User: The target is a bacterial DUF669 domain-containing protein.

Target sequence: MTDEELKNITLSEEDLKESTYFTEGVHAVTITEAGFEKNPNGKVFLNVKVEGVNGEQGESRLWFTGAATPFSVDKIRKIFVHNAKDDDQKQKVRDFFKNMKSLYEMSQLIQKLPGKSCWYTVEKTEETYTDNNGDEKHRYERNIWSYEPKLKNKTDEVIEDIPEEVDLSEIPF

Starting minibinder: NLLDFYYEDYGSKQLFKILVEAAKDVDFDKLKVSDKRKKRIKENLERYGNGDYSYEDDQQELDRMSDILLRQ

Co-folded model of the target and the binder:
Amino acid sequence: MTDEELKNITLSEEDLKESTYFTEGVHAVTITEAGFEKNPNGKVFLNVKVEGVNGEQGESRLWFTGAATPFSVDKIRKIFVHNAKDDDQKQKVRDFFKNMKSLYEMSQLIQKLPGKSCWYTVEKTEETYTDNNGDEKHRYERNIWSYEPKLKNKTDEVIEDIPEEVDLSEIPF
Amino acid sequence: NLLDFYYEDYGSKQLFKILVEAAKDVDFDKLKVSDKRKKRIKENLERYGNGDYSYEDDQQELDRMSDILLRQ
Repeated sequence: MTDEELKNITLSEEDLKESTYFTEGVHAVTITEAGFEKNPNGKVFLNVKVEGVNGEQGESRLWFTGAATPFSVDKIRKIFVHNAKDDDQKQKVRDFFKNMKSLYEMSQLIQKLPGKSCWYTVEKTEETYTDNNGDEKHRYERNIWSYEPKLKNKTDEVIEDIPEEVDLSEIPF
Repeated sequence: NLLDFYYEDYGSKQLFKILVEAAKDVDFDKLKVSDKRKKRIKENLERYGNGDYSYEDDQQELDRMSDILLRQ
């Protein structure tokens, strides 16, 4: 290619953006995508994708199988309720869920999830596996929450010095 | 707001009952968590079955237990 041909192929900020992953802990996030999927065993889940303030990318699954279904419904409802602008909108959300008959209505509603704010956790589990290099690794659990969850404090550390005055009004959502 | 708190607390009582009932069919030997975590889960299920919980104090643990006990 000539130098002029290369100059005519511009790069956007999006083309130059690096992907990053969430560290262990609690993160304020924005939902970027949500869609129903089915695993190879035919079990249904909602896959929710989130982005952190530094461009971190993550996802979490909400299962719609058996006894898990009401917990997944409750989590989605709480996300909508906590993002509603006023009490009238909160009540409209609750009424919509009260009248829901199938995942079809849910599939219409979850199209409004992108842009909603929530919390995302990455927590180390006790389960381990051996990677391709022979190294022992922990599996991590990834969850979304409508409220800021608290993680368990370590008994041997002074971690209560986290500023109580964290001003969430500086977060753009 | 007190009305919002009351509404959320009422709804979560059903979730505690659902978890306790569903846990009866769970094979704890197949759970991929530590024995210490299994013991804590069983203790919480006993508390929840006796009505010894509150949404404010237990909502996070309820959500974590539902993921452990009911996930694929």

Reply: The structures and binding outcomes here are all computational estimates, and none has been measured.

User: Is the binder's L15I mutant predicted to improve on the starting design?

Reply: No, it is a large step backward. Leu15, in the binder's first helix, rests against the target's Pro70, Phe71 and Asp74. Ile keeps the last two and loses Pro70, while binder Tyr55 gains a hydrogen bond to Asp74. Ile branches closer to the backbone, which may fit this spot poorly. Leu stays.

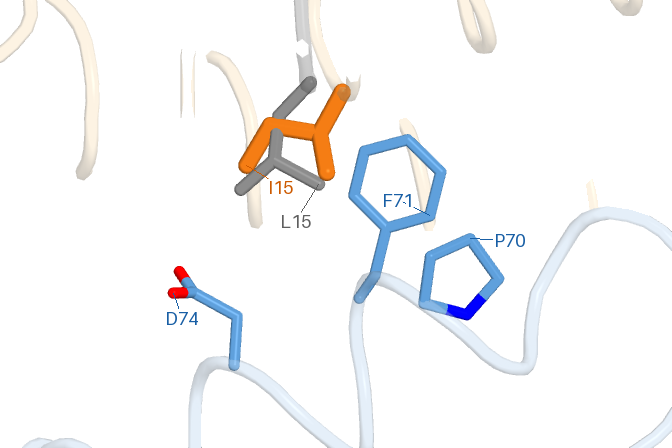
L15I beside the target's Pro70, Phe71 and Asp74, with the old side chain gray, the new one orange and target residues blue. Only one of the repeated predictions is pictured each time, with dashes for its possible hydrogen bonds; only those that persist from model to model count as bonds in the text.

User: Where does Q59K land relative to the best design so far?

Reply: Above it in the predictions, so the swap is kept. Lys lies against the target's Tyr147 as Gln did, from the third helix. Elsewhere, binder Asp63 gains a salt bridge to the target's Lys75, and binder Asp67 no longer sits close to the like-charged target Glu141. The benefit may come from these indirect changes.

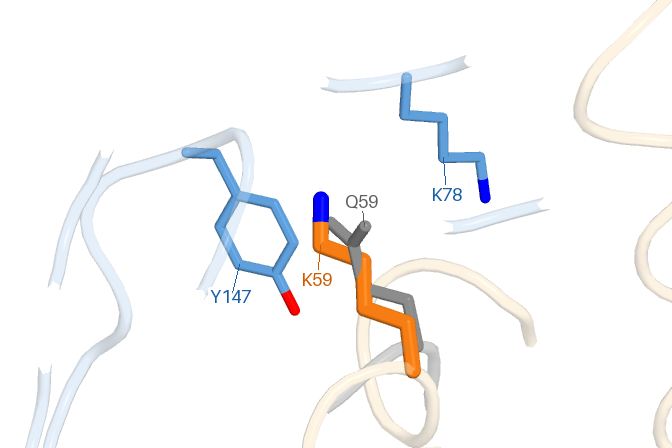
Q59K with the target's Lys78 and Tyr147.

User: Would you expect L70F to loosen the binder's hold?

Reply: No, the predicted hold is about the same, so Leu stays. Late in the third helix, either side chain covers the target's Ala67, Ala68 and Phe71, a nonpolar patch that seems to accept both. Binder Arg71 gains a salt bridge to the target's Glu141, without a clear benefit.

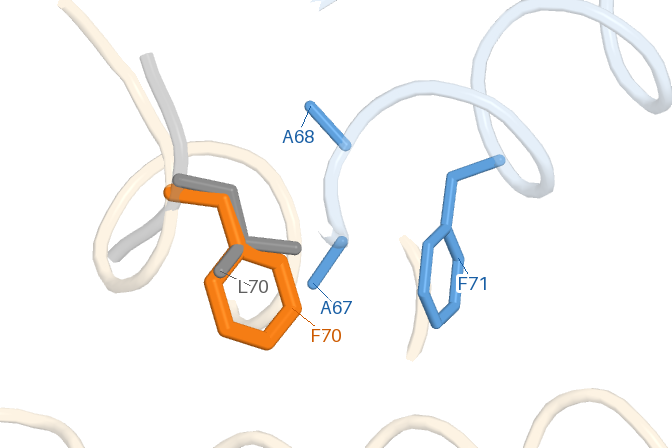
L70F with the target's Ala67, Ala68 and Phe71.

User: Is L62P predicted to be an improvement?

Reply: No, it fares far worse and is dropped. Binder Leu62 nestles against the target's Phe71, whereas the mutant cannot be placed on the target with any confidence. Proline lacks the backbone hydrogen that helical bonding needs, so it probably disrupts the third helix as well as removing a hydrophobic contact.

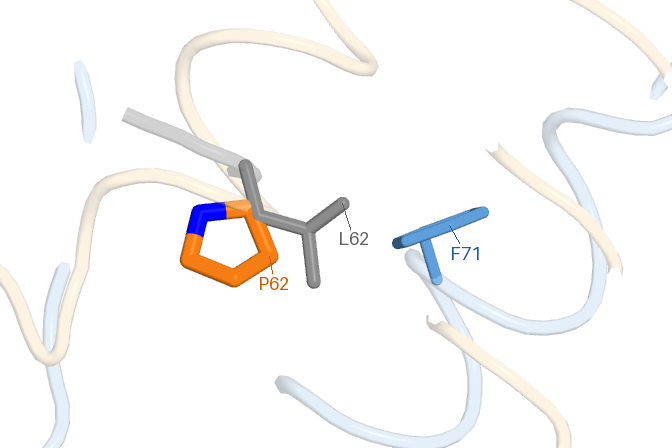
L62P with the target's Phe71.

User: Where does the mutant combining D57E, D67E and L70F land?

Reply: Below the best design so far, by prediction, and none of these third-helix swaps is kept. Position 57 has no lasting target contact either way. Glu67 grazes the target's Arg61 and Asn143 as Asp did, plus its Leu62, and Phe70 keeps Leu's partners. L70F alone was neutral, which suggests the acidic swaps or the combination, but the contacts show no clear cause.

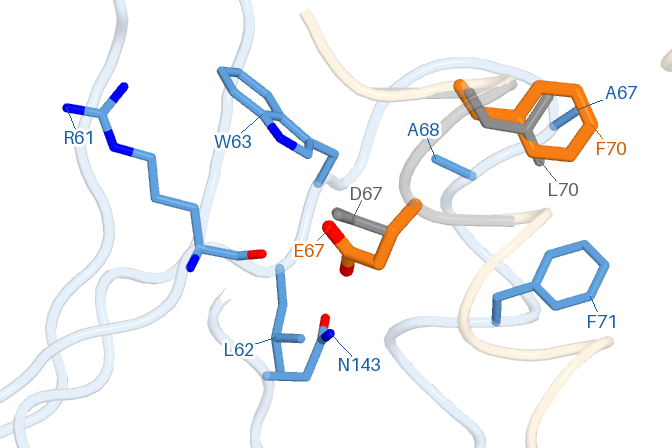
L70F and D67E with the target's Arg61, Leu62, Trp63, Ala67, Ala68, Phe71 and Asn143.

User: Would you expect Q72L to loosen the hold?

Reply: Yes, it is predicted to loosen, so Gln stays. At the binder's tail, Gln72 leans on the target's Trp63, while Leu meets the target's Lys43 instead. Losing the aromatic neighbor may be the cost, and a polar amide may better suit this end of the chain.

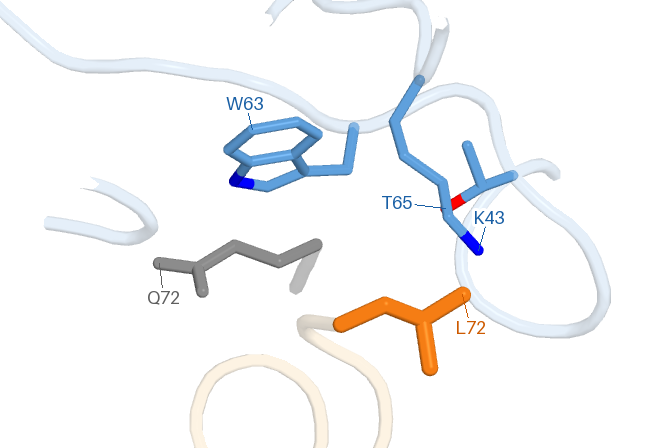
Q72L with the target's Lys43, Trp63 and Thr65.

User: Is G11I predicted to beat the best design so far?

Reply: Yes, it is an improvement and carries forward. Gly11, in the first helix, makes no steady contact, while Ile just reaches the target's Asp74 and Arg77. Such light contact may be only part of the reason, since replacing flexible glycine could also steady the helix.

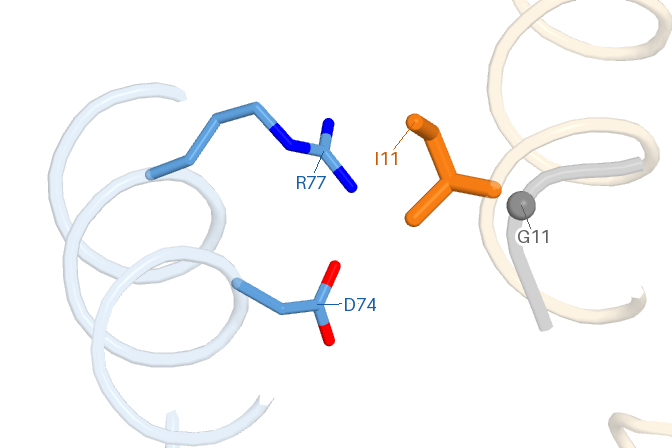
G11I with the target's Asp74 and Arg77.

User: Where does R40E land?

Reply: On par in the predictions, so Arg stays. Neither side chain at this second-helix position keeps a steady contact with the target, which probably explains why reversing the charge matters so little. Binder Arg64 gains a hydrogen bond to the backbone of the target's Lys150, with no evident payoff.

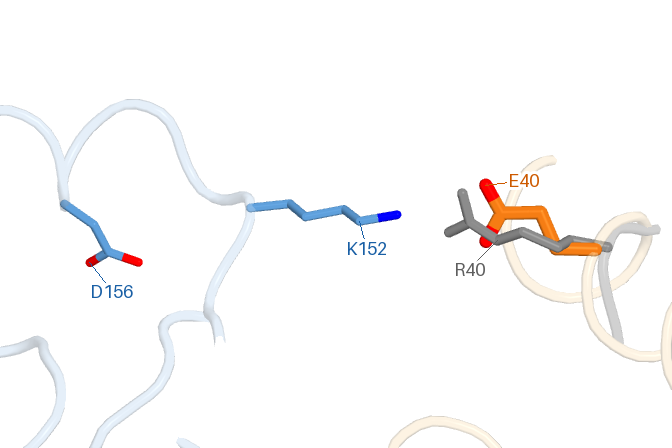
R40E with the target's Lys152 and Asp156.

User: Would you expect R64G to loosen the hold?

Reply: No, the modelled hold is essentially unchanged, and the swap is not adopted. Arg64, in the third helix, forms a salt bridge with the target's Glu123 and lies against its Trp145. Gly loses the bridge and only brushes the ring. A new backbone hydrogen bond between binder Gln60 and the target's Tyr147 may compensate, or Arg may contribute less than its contacts suggest.

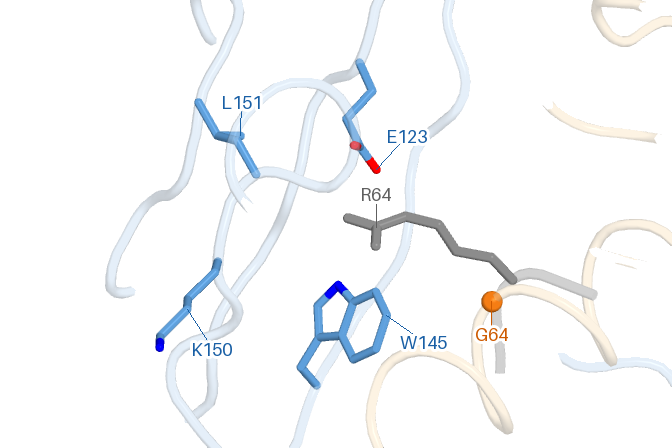
R64G with the target's Glu123, Trp145, Lys150 and Leu151.

User: Is L15Y predicted to be an improvement?

Reply: No, it is a big step backward, and Leu stays. Tyr keeps the contacts with the target's Pro70, Phe71 and Asp74 and adds a hydrogen bond to Asp74, but binder Tyr7 loses touch with the target's Arg94. The bulky ring may displace the first helix. Together with L15I, this suggests a site particular about shape.

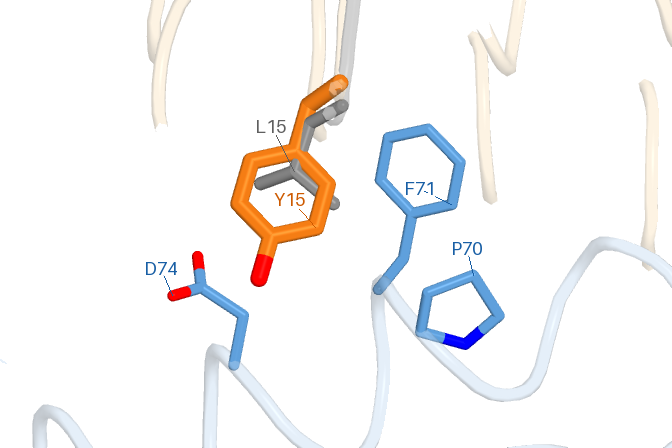
L15Y with the target's Pro70, Phe71 and Asp74.

User: Where does the mutant with Y6L, S66A and L70F land?

Reply: Above the best design so far in the predictions, and all three swaps are kept. Position 6, in the first helix, has no steady target contact before or after. Ala66 meets the target's Phe71 as Ser did, and Phe70 retains the target's Ala67, Ala68 and Phe71. Alanine favors helices and may suit an aromatic neighbor better than serine, but no single swap can be credited.

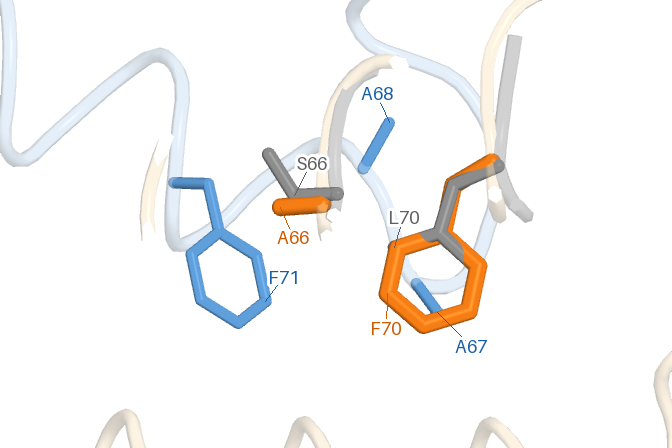
L70F and S66A with the target's Ala67, Ala68 and Phe71.

User: Would you expect A66G to loosen the hold?

Reply: No, the predicted hold is about level, so Ala stays. Without the methyl group, position 66 only skims the target's Phe71. Binder Tyr55 loses its hydrogen bond to the target's Lys78, while binder Asp63 gains a salt bridge to that lysine and a hydrogen bond to the target's Tyr147. These changes may offset one another.

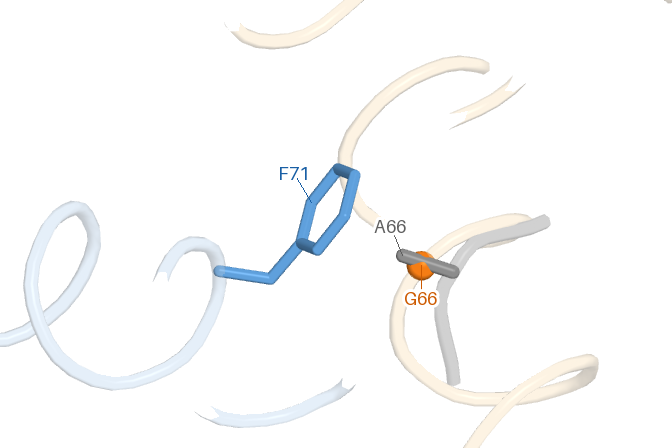
A66G with the target's Phe71.

User: Is E8I predicted to improve on the best design so far?

Reply: No, it is a step backward and is set aside. Glu8, in the first helix, forms a salt bridge with the target's Arg77, though it also sits near the like-charged target Asp74. Ile gives up both and makes only glancing contact with the target's Arg94. The bridge appears to be worth more than the repulsion costs.

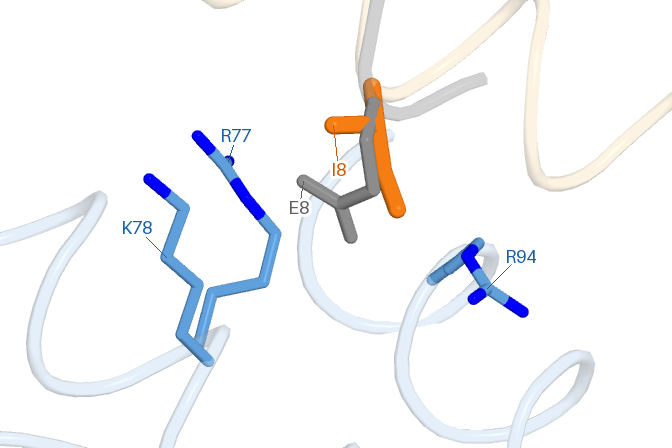
E8I with the target's Arg77, Lys78 and Arg94.

User: Where does the mutant with Y7H, E8D and I68F land?

Reply: Below, by prediction, so none is kept. Tyr7 lies against the target's Arg77 and Arg94, and His retains only Arg94. The shorter Asp8 loses the Arg77 bridge and just grazes Arg94. In the third helix, Phe68 brushes the target's Glu141 as Ile did. Binder Asp4 gains contact with Arg94, and binder Arg37 a salt bridge to Glu141. Losing Arg77 is a plausible cause, as with E8I, but the swaps cannot be separated.

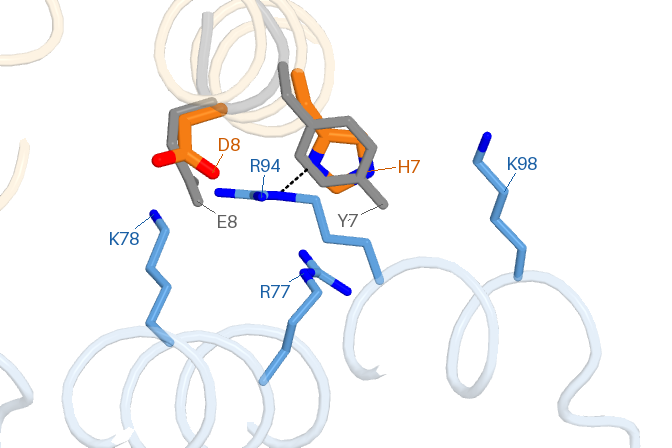
Y7H and E8D with the target's Arg77, Lys78, Arg94 and Lys98.

User: Would you expect L15I to loosen the hold of the current design?

Reply: Yes, it is predicted to loosen greatly, and Leu stays. This time Ile keeps the target's Pro70, Phe71 and Asp74, and binder Glu8 is no longer close to Asp74. The contacts do not explain the drop, so the earlier loss of Pro70 is unlikely to be the whole story. Leucine's exact shape or stronger helix preference may be what counts.

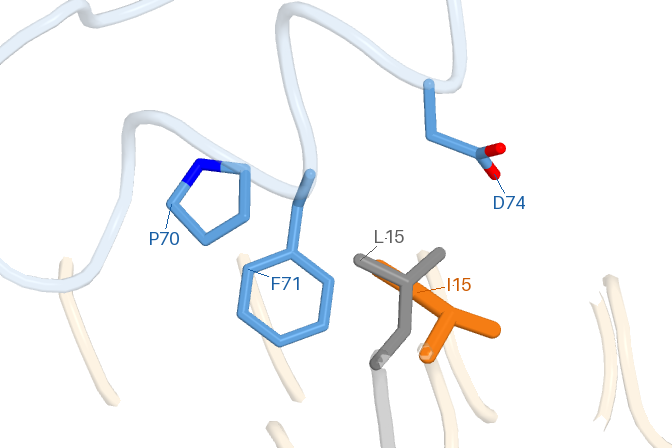
L15I with the target's Pro70, Phe71 and Asp74.

User: Which design is best overall?

Reply: The one carrying Y6L, G11I, Q59K, S66A and L70F. It is predicted to bind far better than the start, with a confidently modelled interface.

Final sequence: NLLDFLYEDYISKQLFKILVEAAKDVDFDKLKVSDKRKKRIKENLERYGNGDYSYEDDKQELDRMADILFRQ

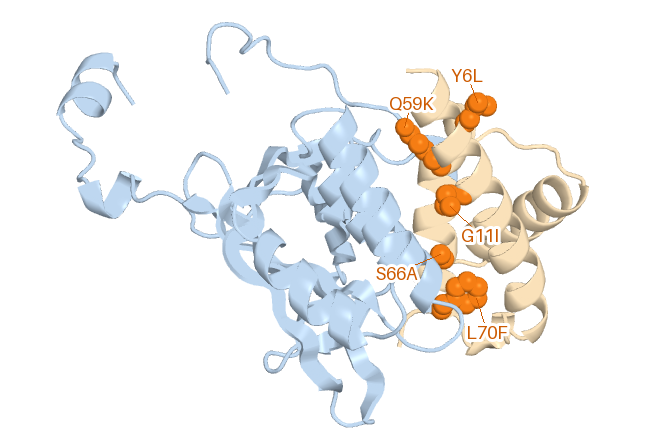
The final complex, with the target pale blue, the binder pale orange and side chains that differ from the start as orange spheres.

User: What does this target want from a binder?

Reply: The predictions favor nonpolar side chains around the target's Phe71, supplied by binder Leu15, Ile18, Leu19, Leu62, Ala66 and Phe70. Position 15 wants Leu, while 66 tolerates Gly and 70 takes Leu or Phe. They also favor Ile over Gly at 11, Lys over Gln at 59, Gln over Leu at 72, and a Glu at 8 that reaches the target's Arg77.

Binder Asp4 and Tyr7 meet the target's Arg94, and Gln60 sits among its Trp145, Tyr147, Pro149 and Lys150, though none of the three is varied alone. Arg40 and Arg64 appear replaceable. The changes to avoid, by these predictions, are Ile or Tyr at 15, proline at 62 and swaps that give up the Arg77 salt bridge.